# Fitting a nanobody to a LysR-type regulator: a strand, a helix end and a lone acid

What must a binder offer a surface that is greasy in one place and charged in the next? The target is the substrate-binding protein of a LysR family transcriptional regulator from Lactobacillus delbrueckii. The binder is a nanobody, a single antibody domain.

The site has two halves. One is a strand, K58 to V62, with greasy side chains and a backbone open to hydrogen bonding. The other is the end of a helix, where Q70, R73 and Q74 are polar or charged, L71 is greasy, and the loop residues G75 and M76 follow. The acid D13 lies close by.

In the starting design, the nanobody's framework covers the strand: R45 and F47 pair with the backbone of I61, and E44 forms a salt bridge with K59. Its three binding loops, CDR1, CDR2 and CDR3, face the helix and its end.

Every statement about binding here comes from computed structure predictions, not from laboratory measurement. Each design below makes one change to the reference, meaning the best design so far. Residues are numbered sequentially along each chain, not by an antibody scheme.

Target sequence: MQRYQYVLVVAEDSPLAQLDEIRIAQIKDTPLIMRHKHFLSRTSLDRLFAKTGFQPTKKLIVDNIDATLQLVRQGMGVSYLMDIAVENVPGIKAIPLVPSQRSYCYSSLGIRENFIPNEVQKQYLEILKKNQDLN

Starting nanobody, the first reference: QVQLQESGGGVVGPGGSLRLACAFSGRISSIDLMAWFRQTPGEERDFVAAIARDSDGESYGDFVEGRFTITRDNAKNTVNLQMNFLKPEDTADYYCAALGRGPGGPPPGYWGQGTQVTVSS

Predicted complex (target, then binder):
Amino acid sequence: MQRYQYVLVVAEDSPLAQLDEIRIAQIKDTPLIMRHKHFLSRTSLDRLFAKTGFQPTKKLIVDNIDATLQLVRQGMGVSYLMDIAVENVPGIKAIPLVPSQRSYCYSSLGIRENFIPNEVQKQYLEILKKNQDLN
Amino acid sequence: QVQLQESGGGVVGPGGSLRLACAFSGRISSIDLMAWFRQTPGEERDFVAAIARDSDGESYGDFVEGRFTITRDNAKNTVNLQMNFLKPEDTADYYCAALGRGPGGPPPGYWGQGTQVTVSS
Repeated sequence: MQRYQYVLVVAEDSPLAQLDEIRIAQIKDTPLIMRHKHFLSRTSLDRLFAKTGFQPTKKLIVDNIDATLQLVRQGMGVSYLMDIAVENVPGIKAIPLVPSQRSYCYSSLGIRENFIPNEVQKQYLEILKKNQDLN
Repeated sequence: QVQLQESGGGVVGPGGSLRLACAFSGRISSIDLMAWFRQTPGEERDFVAAIARDSDGESYGDFVEGRFTITRDNAKNTVNLQMNFLKPEDTADYYCAALGRGPGGPPPGYWGQGTQVTVSS
């Protein structure tokens, strides 16, 4: 069982990038770049909104992960993604939420079908399959 | 200072084509990325396409499915969106955005006024 954390994704030169952790309300004046409703990261984000009562005032919908990172890097806004989606991505920094606002995604090869529609999860599962392929 | 104006919207039947243009003023070297978003009433703006200043690097929203092509014409200070095989779901207001981090770049969140595309069955 592998655990992944949802994090805020910001440009590395953003003032937010200097924080060790962030409350979701601290982005109230920053556009939030979000996925469509069928993605796991979006479901997690909507649950956070319900839990905290926070509602972003500026929202953009971007499904393509590369486009999301390109827009974040250029200062259009911040995004909410699994930490593995931004591992080793130049120009980007992942900032954890404060402990009370953290959310996690758990993965097992036995239940990975629940994650296949999510592009990030699909790419991750493909990497696992290749690593188990003793090429 | 960068200013944006979209044009080329209109009414077309399913399967038809339209070519949108985003005219901008200001120094083109101060714009790192041009993007198109679209919006229907009551919904959020949805990413359509982006093109970088110094490369032919392009990105598209998943719903585009190869039907749209973004191009940049530096001589005319325009970014164009060729839209083919249009579907009723493509009906929306289309907005252009300009992004730049260098001196004289556009302010964050700077959008054009939008151009309407209607695909009627």

## 1. L to K at position 33

L33 sits in CDR1, facing the target's helix. Can a long, charged side chain take its place?

Result: The design is predicted to bind about as well as the reference, which stays. L33 packs against the target's Q70 and Q74; K33 keeps only Q74. Lysine's long chain can still lie along a polar glutamine, which may be why little is lost.

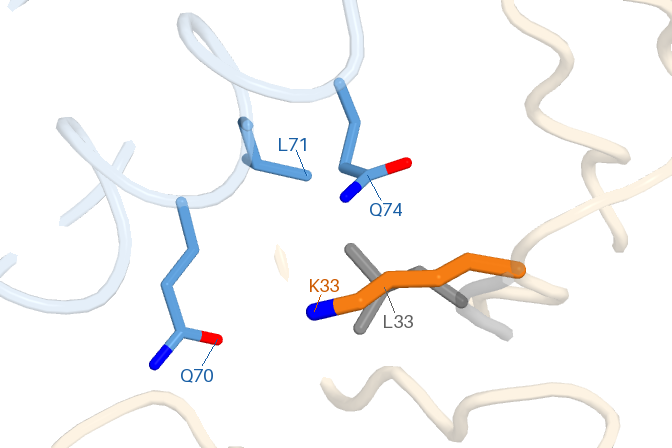
L to K at position 33, with the old side chain gray, the new one orange and the target's Q70, L71 and Q74 blue. These views use one predicted model apiece and draw its polar contacts as dashes; only those that persist from model to model count as bonds in the text.

## 2. R to L at position 101

R101 is in CDR3, near the target's acid D13. What if its charge is replaced by a greasy side chain?

Result: This design is predicted to bind far more weakly, so the reference stays. R101 forms a salt bridge with D13, hydrogen-bonds to the backbone of R73 and packs against Q74. With L101 the model finds no dependable placement. Leucine has no charge to answer D13, a likely part of the loss.

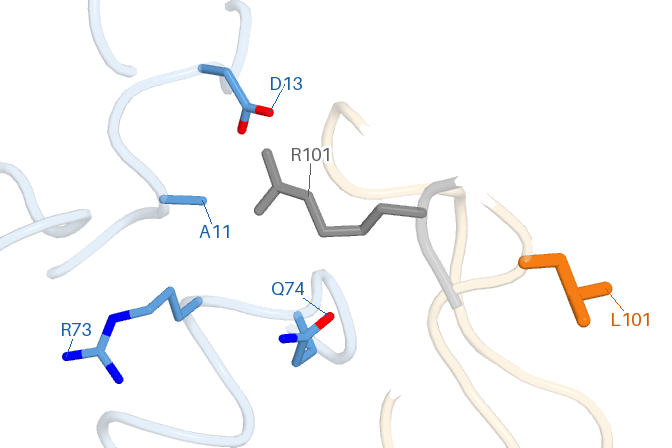
R to L at position 101, laid onto the earlier design's pose, near the target's A11, D13, R73 and Q74.

## 3. R to K at position 101

Is a positive charge at this CDR3 position enough, or does it matter which residue carries it?

Result: Computed binding goes down, and the reference is kept. K101 retains the salt bridge with D13 but loses R101's hydrogen bond to the backbone of R73 and its packing on Q74. The charge alone apparently does not replace everything arginine does.

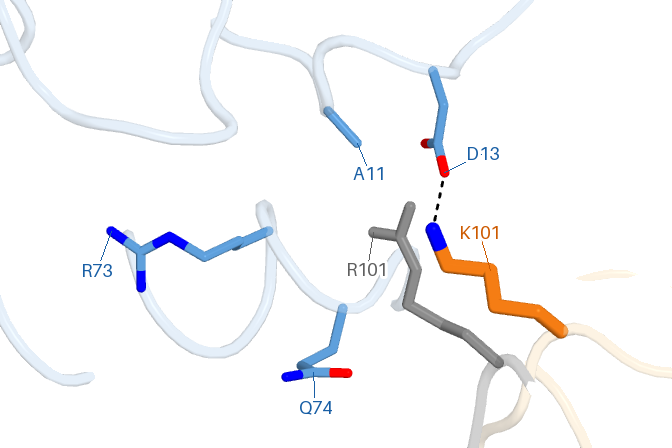
R to K at position 101, near the target's A11, D13, R73 and Q74.

## 4. L to W at position 99

L99, also in CDR3, lies over the end of the helix. Would a much larger aromatic side chain cover more of it?

Result: No; the design is predicted to bind more weakly, and the reference does not change. L99 packs on Q74 and M76, while W99 touches only M76. The binder's L33 gains a contact with L71, without making up the difference. Tryptophan's bulk may fit poorly here.

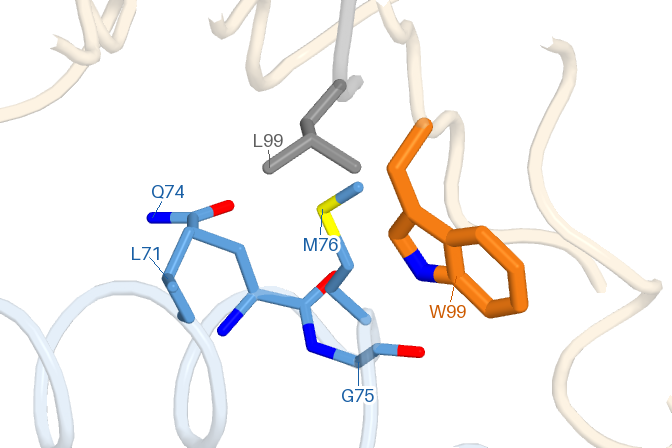
L to W at position 99, near the target's L71, Q74, G75 and M76.

## 5. D to F at position 32

D32 is in CDR1, at the edge of the interface. What happens when this small acid becomes a large aromatic?

Result: Computed binding goes down sharply, and the reference stays. D32 makes only slight contact with Q74, so there was little to lose, yet with F32 the model no longer settles on a trustworthy pose. The contacts do not explain so large a drop.

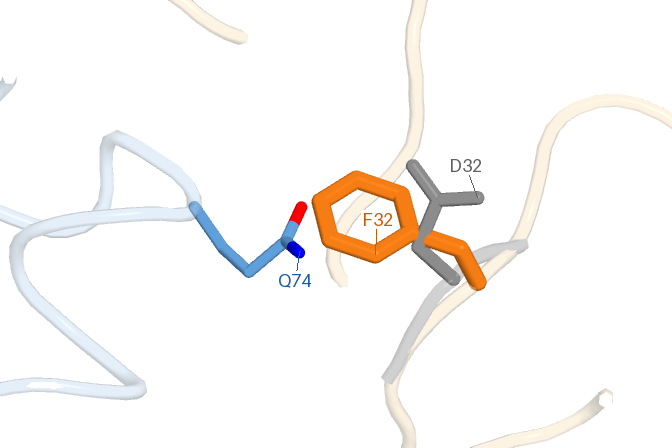
D to F at position 32, laid onto the earlier design's pose, near the target's Q74.

## 6. R to E at position 101

What if the charge at position 101 in CDR3 is reversed?

Result: The design is predicted to bind far more weakly; the reference is retained. R101's salt bridge with D13, its hydrogen bond to the backbone of R73 and its packing on Q74 have no reliable replacement, because no pose can be trusted. Glutamate would bring a negative charge towards D13, and repulsion is a reasonable inference.

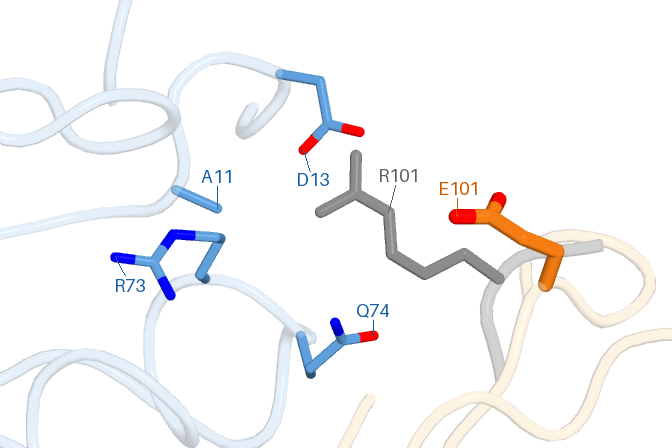
R to E at position 101, near the target's A11, D13, R73 and Q74.

## 7. R to N at position 101

Can a short, neutral but still polar side chain serve at position 101?

Result: It is predicted to bind more weakly, and the reference holds its place. N101 makes no lasting contact with the target, so all three of R101's interactions, with D13, R73 and Q74, disappear. Asparagine is probably too short, and it has no charge to offer D13.

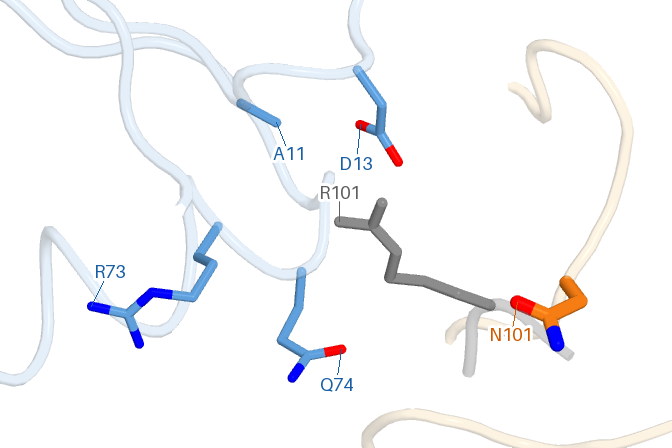
R to N at position 101, near the target's A11, D13, R73 and Q74.

## 8. S to M at position 59

S59 sits in CDR2, beside the target's A67 and Q70. Does a longer, greasy side chain gain more than a small polar one?

Result: Computed binding goes down, leaving the reference as it was. S59 packs on A67 and hydrogen-bonds to Q70; M59 only packs on Q70. Elsewhere, the binder's E44 trades its packing on K59 for a salt bridge with the target's R42. Methionine cannot replace the lost side-chain hydrogen bond, which may be the cost.

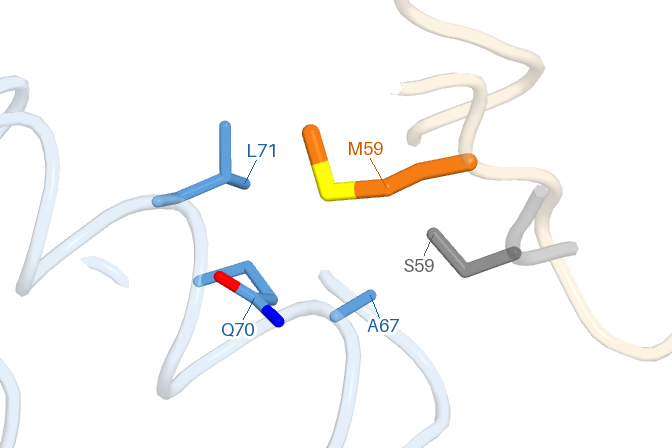
S to M at position 59, near the target's A67, Q70 and L71.

## 9. D to R at position 32

Position 32 in CDR1 returns, this time with a long, positively charged side chain. How does it fare?

Result: The design is predicted to bind more tightly and becomes the new reference. D32 barely met Q74; R32 packs on it and hydrogen-bonds to its backbone. This comes despite the loss of E44's salt bridge with K59. Arginine's length and polarity plausibly let it reach what aspartate could not.

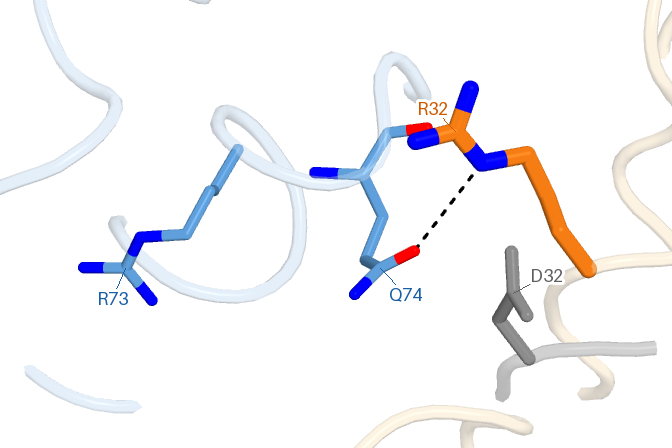
D to R at position 32, near the target's R73 and Q74.

## 10. G to T at position 57

With R32 in place, attention moves to CDR2. G57 has no side chain; does adding a small one help?

Result: Computed binding is essentially unchanged, and the reference stays. G57 has no lasting contact with the target, and T57 only grazes Q70. So slight a contact would be expected to matter little.

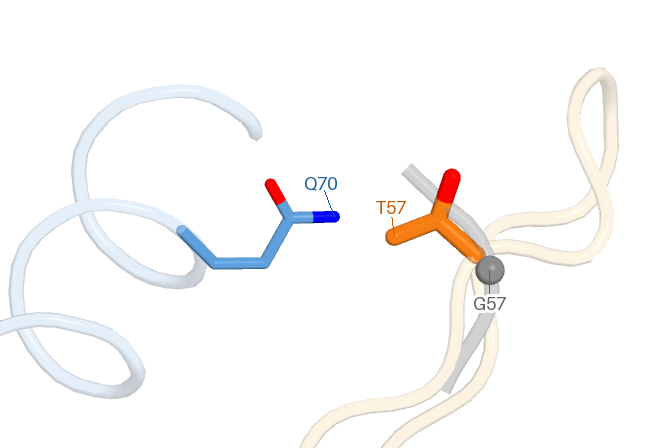
G to T at position 57, near the target's Q70.

## 11. D to E at position 54

D54 is another CDR2 residue. Does the same charge on a longer side chain make a difference?

Result: Hardly any: the design is predicted to bind about as well, so the reference is not replaced. D54 is only marginally in touch with Q74, and E54 has no steady contact. With so little at stake, a level result is unsurprising.

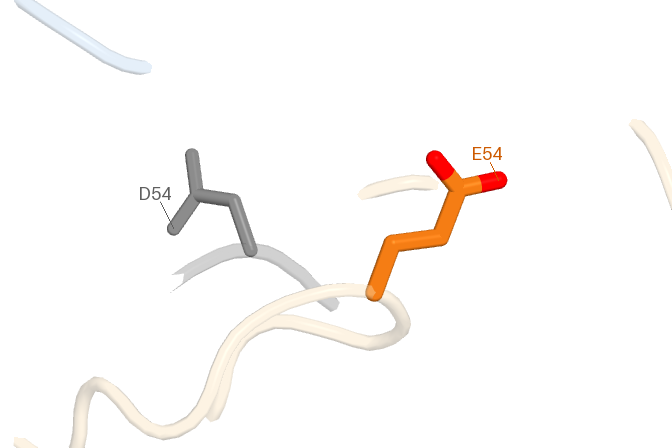
D to E at position 54, with the old binder laid onto the new pose and no target residue close enough to be drawn.

## 12. G to Y at position 57

Would a large aromatic at position 57 in CDR2 do more than a small side chain?

Result: Predicted binding stays level, and so does the reference. Y57 packs on Q70, where G57 had no steady contact. Around it, L33 gains Q70, E44 regains its salt bridge with K59, and S59 hydrogen-bonds to N64. Against that, the binder's D62 loses its contacts with N64 and its backbone hydrogen bond to D63. Gains and losses may roughly cancel.

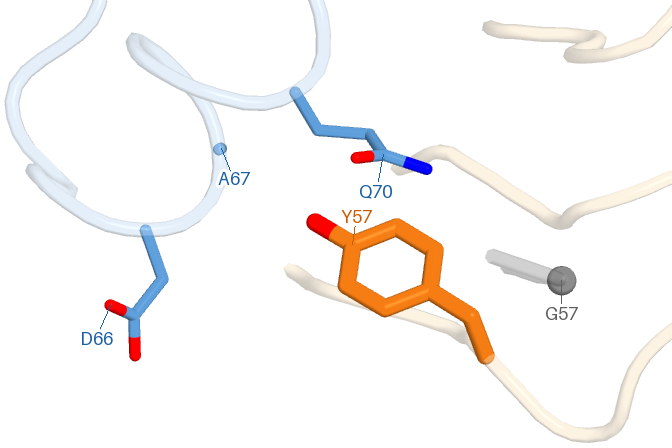
G to Y at position 57, near the target's D66, A67 and Q70.

## 13. A to D at position 35

A35, in CDR1, is a small neutral residue close to the target's M76. Can an acid stand there?

Result: The design is predicted to bind far more weakly, and the reference remains. A35 only brushes M76, whereas D35 packs on it, so there is more contact but a poorer result. A negative charge held against a greasy methionine is an unfavorable match, a plausible reason.

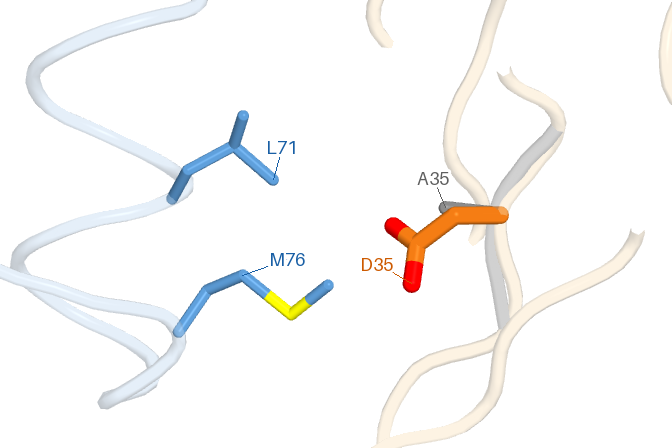
A to D at position 35, near the target's L71 and M76.

## 14. L to F at position 99

Position 99 in CDR3 is tried again, with an aromatic smaller than tryptophan. Is this one tolerated?

Result: Yes, with no real change in computed binding; the reference stays. L99 packs on Q74, G75 and M76, while F99 packs on L60 and M76. L33 also gains M76 and D46 hydrogen-bonds to H36, but E44 loses its packing on K59 and F47 its contact with A67. One greasy side chain has replaced another, with a different set of neighbors.

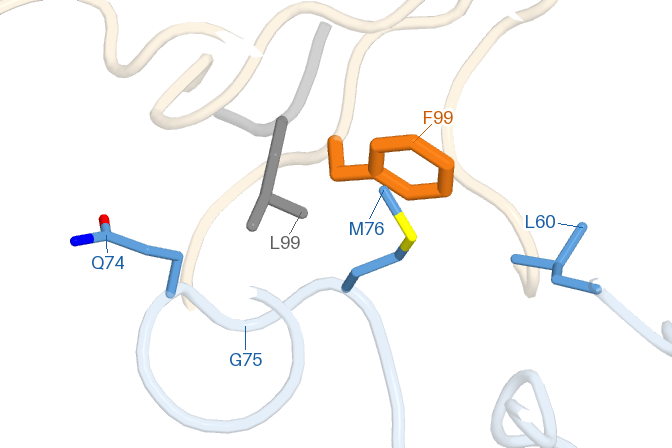
L to F at position 99, near the target's L60, Q74, G75 and M76.

## 15. R to L at position 32

Does R32 in CDR1 need its polar, charged end, or would a greasy chain do?

Result: Computed binding falls steeply, and the reference keeps R32. That arginine packs on Q74 and hydrogen-bonds to its backbone; with L32 the model gives no pose worth trusting. Leucine cannot make that hydrogen bond, which probably contributes.

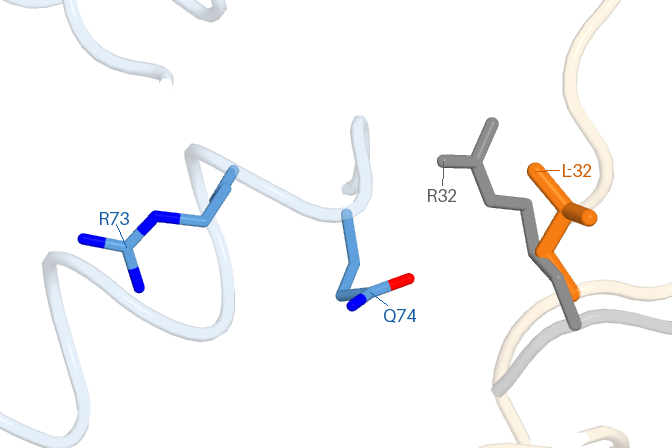
R to L at position 32, near the target's R73 and Q74.

## 16. L to V at position 33

What does trimming L33 in CDR1 to a slightly smaller greasy residue do?

Result: The design is predicted to bind far more weakly, so the reference stands. Yet V33 still packs on Q74 and adds M76. E44 gains a salt bridge with K59 but loses its packing there, L99 loses Q74, and the binder's F63 loses a backbone hydrogen bond to D63. These mixed shifts do not clearly explain so large a drop.

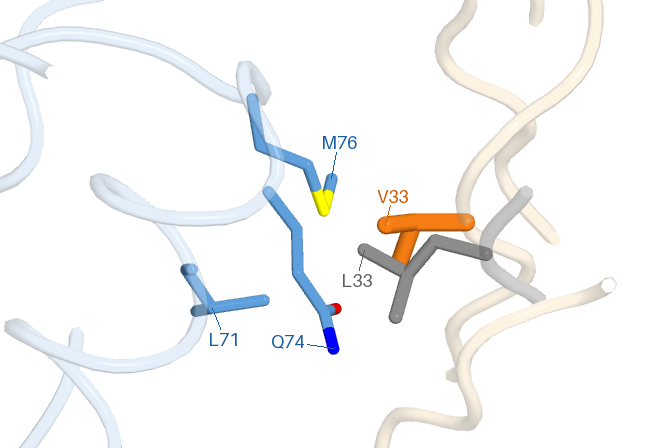
L to V at position 33, near the target's L71, Q74 and M76.

## 17. L to S at position 99

What if the greasy side chain at position 99 in CDR3 becomes small and polar?

Result: The design is predicted to bind far more tightly, and it becomes the reference. L99 packed on Q74, G75 and M76; S99 still packs on G75 and M76 and now hydrogen-bonds to the backbone of Q74. Elsewhere, R32 gains a salt bridge with D13, L33 gains Q70 and A52 packs on Q74. A small polar side chain seems to suit this helix end, though the share of each new contact is unknown.

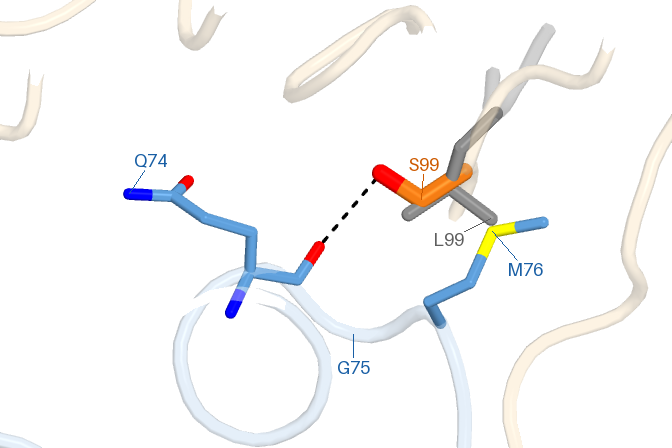
L to S at position 99, near the target's Q74, G75 and M76.

## 18. R to L at position 32

Now that S99 is present, does position 32 in CDR1 still need arginine?

Result: It appears so: the design is predicted to bind more weakly, and the reference is unchanged. R32 bridges to D13, hydrogen-bonds to the backbone of R73 and packs on Q74; L32 barely reaches Q74. Contacts from A52 to Q74, D56 to R73 and W111 to M76 vanish too. Losing the charge that pairs with D13 is a likely cause.

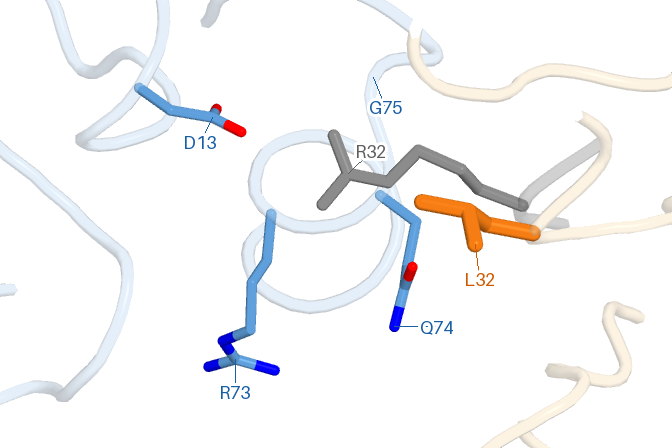
R to L at position 32, near the target's D13, R73, Q74 and G75.

## Which design finishes as the reference?

It is the one with R32 and S99, two changes from the start, and it is predicted to bind far more tightly than the starting design.

Final nanobody: QVQLQESGGGVVGPGGSLRLACAFSGRISSIRLMAWFRQTPGEERDFVAAIARDSDGESYGDFVEGRFTITRDNAKNTVNLQMNFLKPEDTADYYCAASGRGPGGPPPGYWGQGTQVTVSS

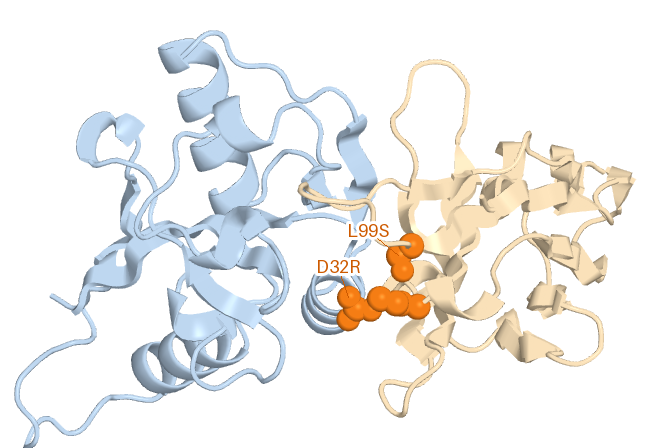
The whole final complex, with the target pale blue, the binder pale orange and the side chains that differ from the start as orange spheres.

## What does this target want from a binder?

On the strand, the predicted interface relies on the framework: R45 and F47 pair with the backbone of I61, F47 also packs on V62, A67 and L71, and F37 and W111 cover L60. None of these was varied, so their importance is inferred from contacts alone.

At the helix end, the predictions favor arginine at position 32, long and positive, to reach D13 and the backbone near R73 and Q74. Leucine does worse there with either L99 or S99, and phenylalanine fails in the starting design.

At position 99 they favor small, polar serine. Phenylalanine merely matches leucine, and tryptophan is worse.

Position 101 favored arginine over lysine, asparagine, leucine and glutamate, but only in the starting design. In the final model R32 holds D13 and R101 has no listed contact, so its present role is untested.

For the rest, keep leucine at 33, where lysine was tolerated early but valine was costly later, for unclear reasons. Keep serine at 59, which hydrogen-bonds to Q70. Position 57 accepts glycine, threonine or tyrosine, and position 54 either acid, with little predicted effect.

What to avoid: an acid near D13 or against M76, and greasy side chains where a polar one reaches the helix end.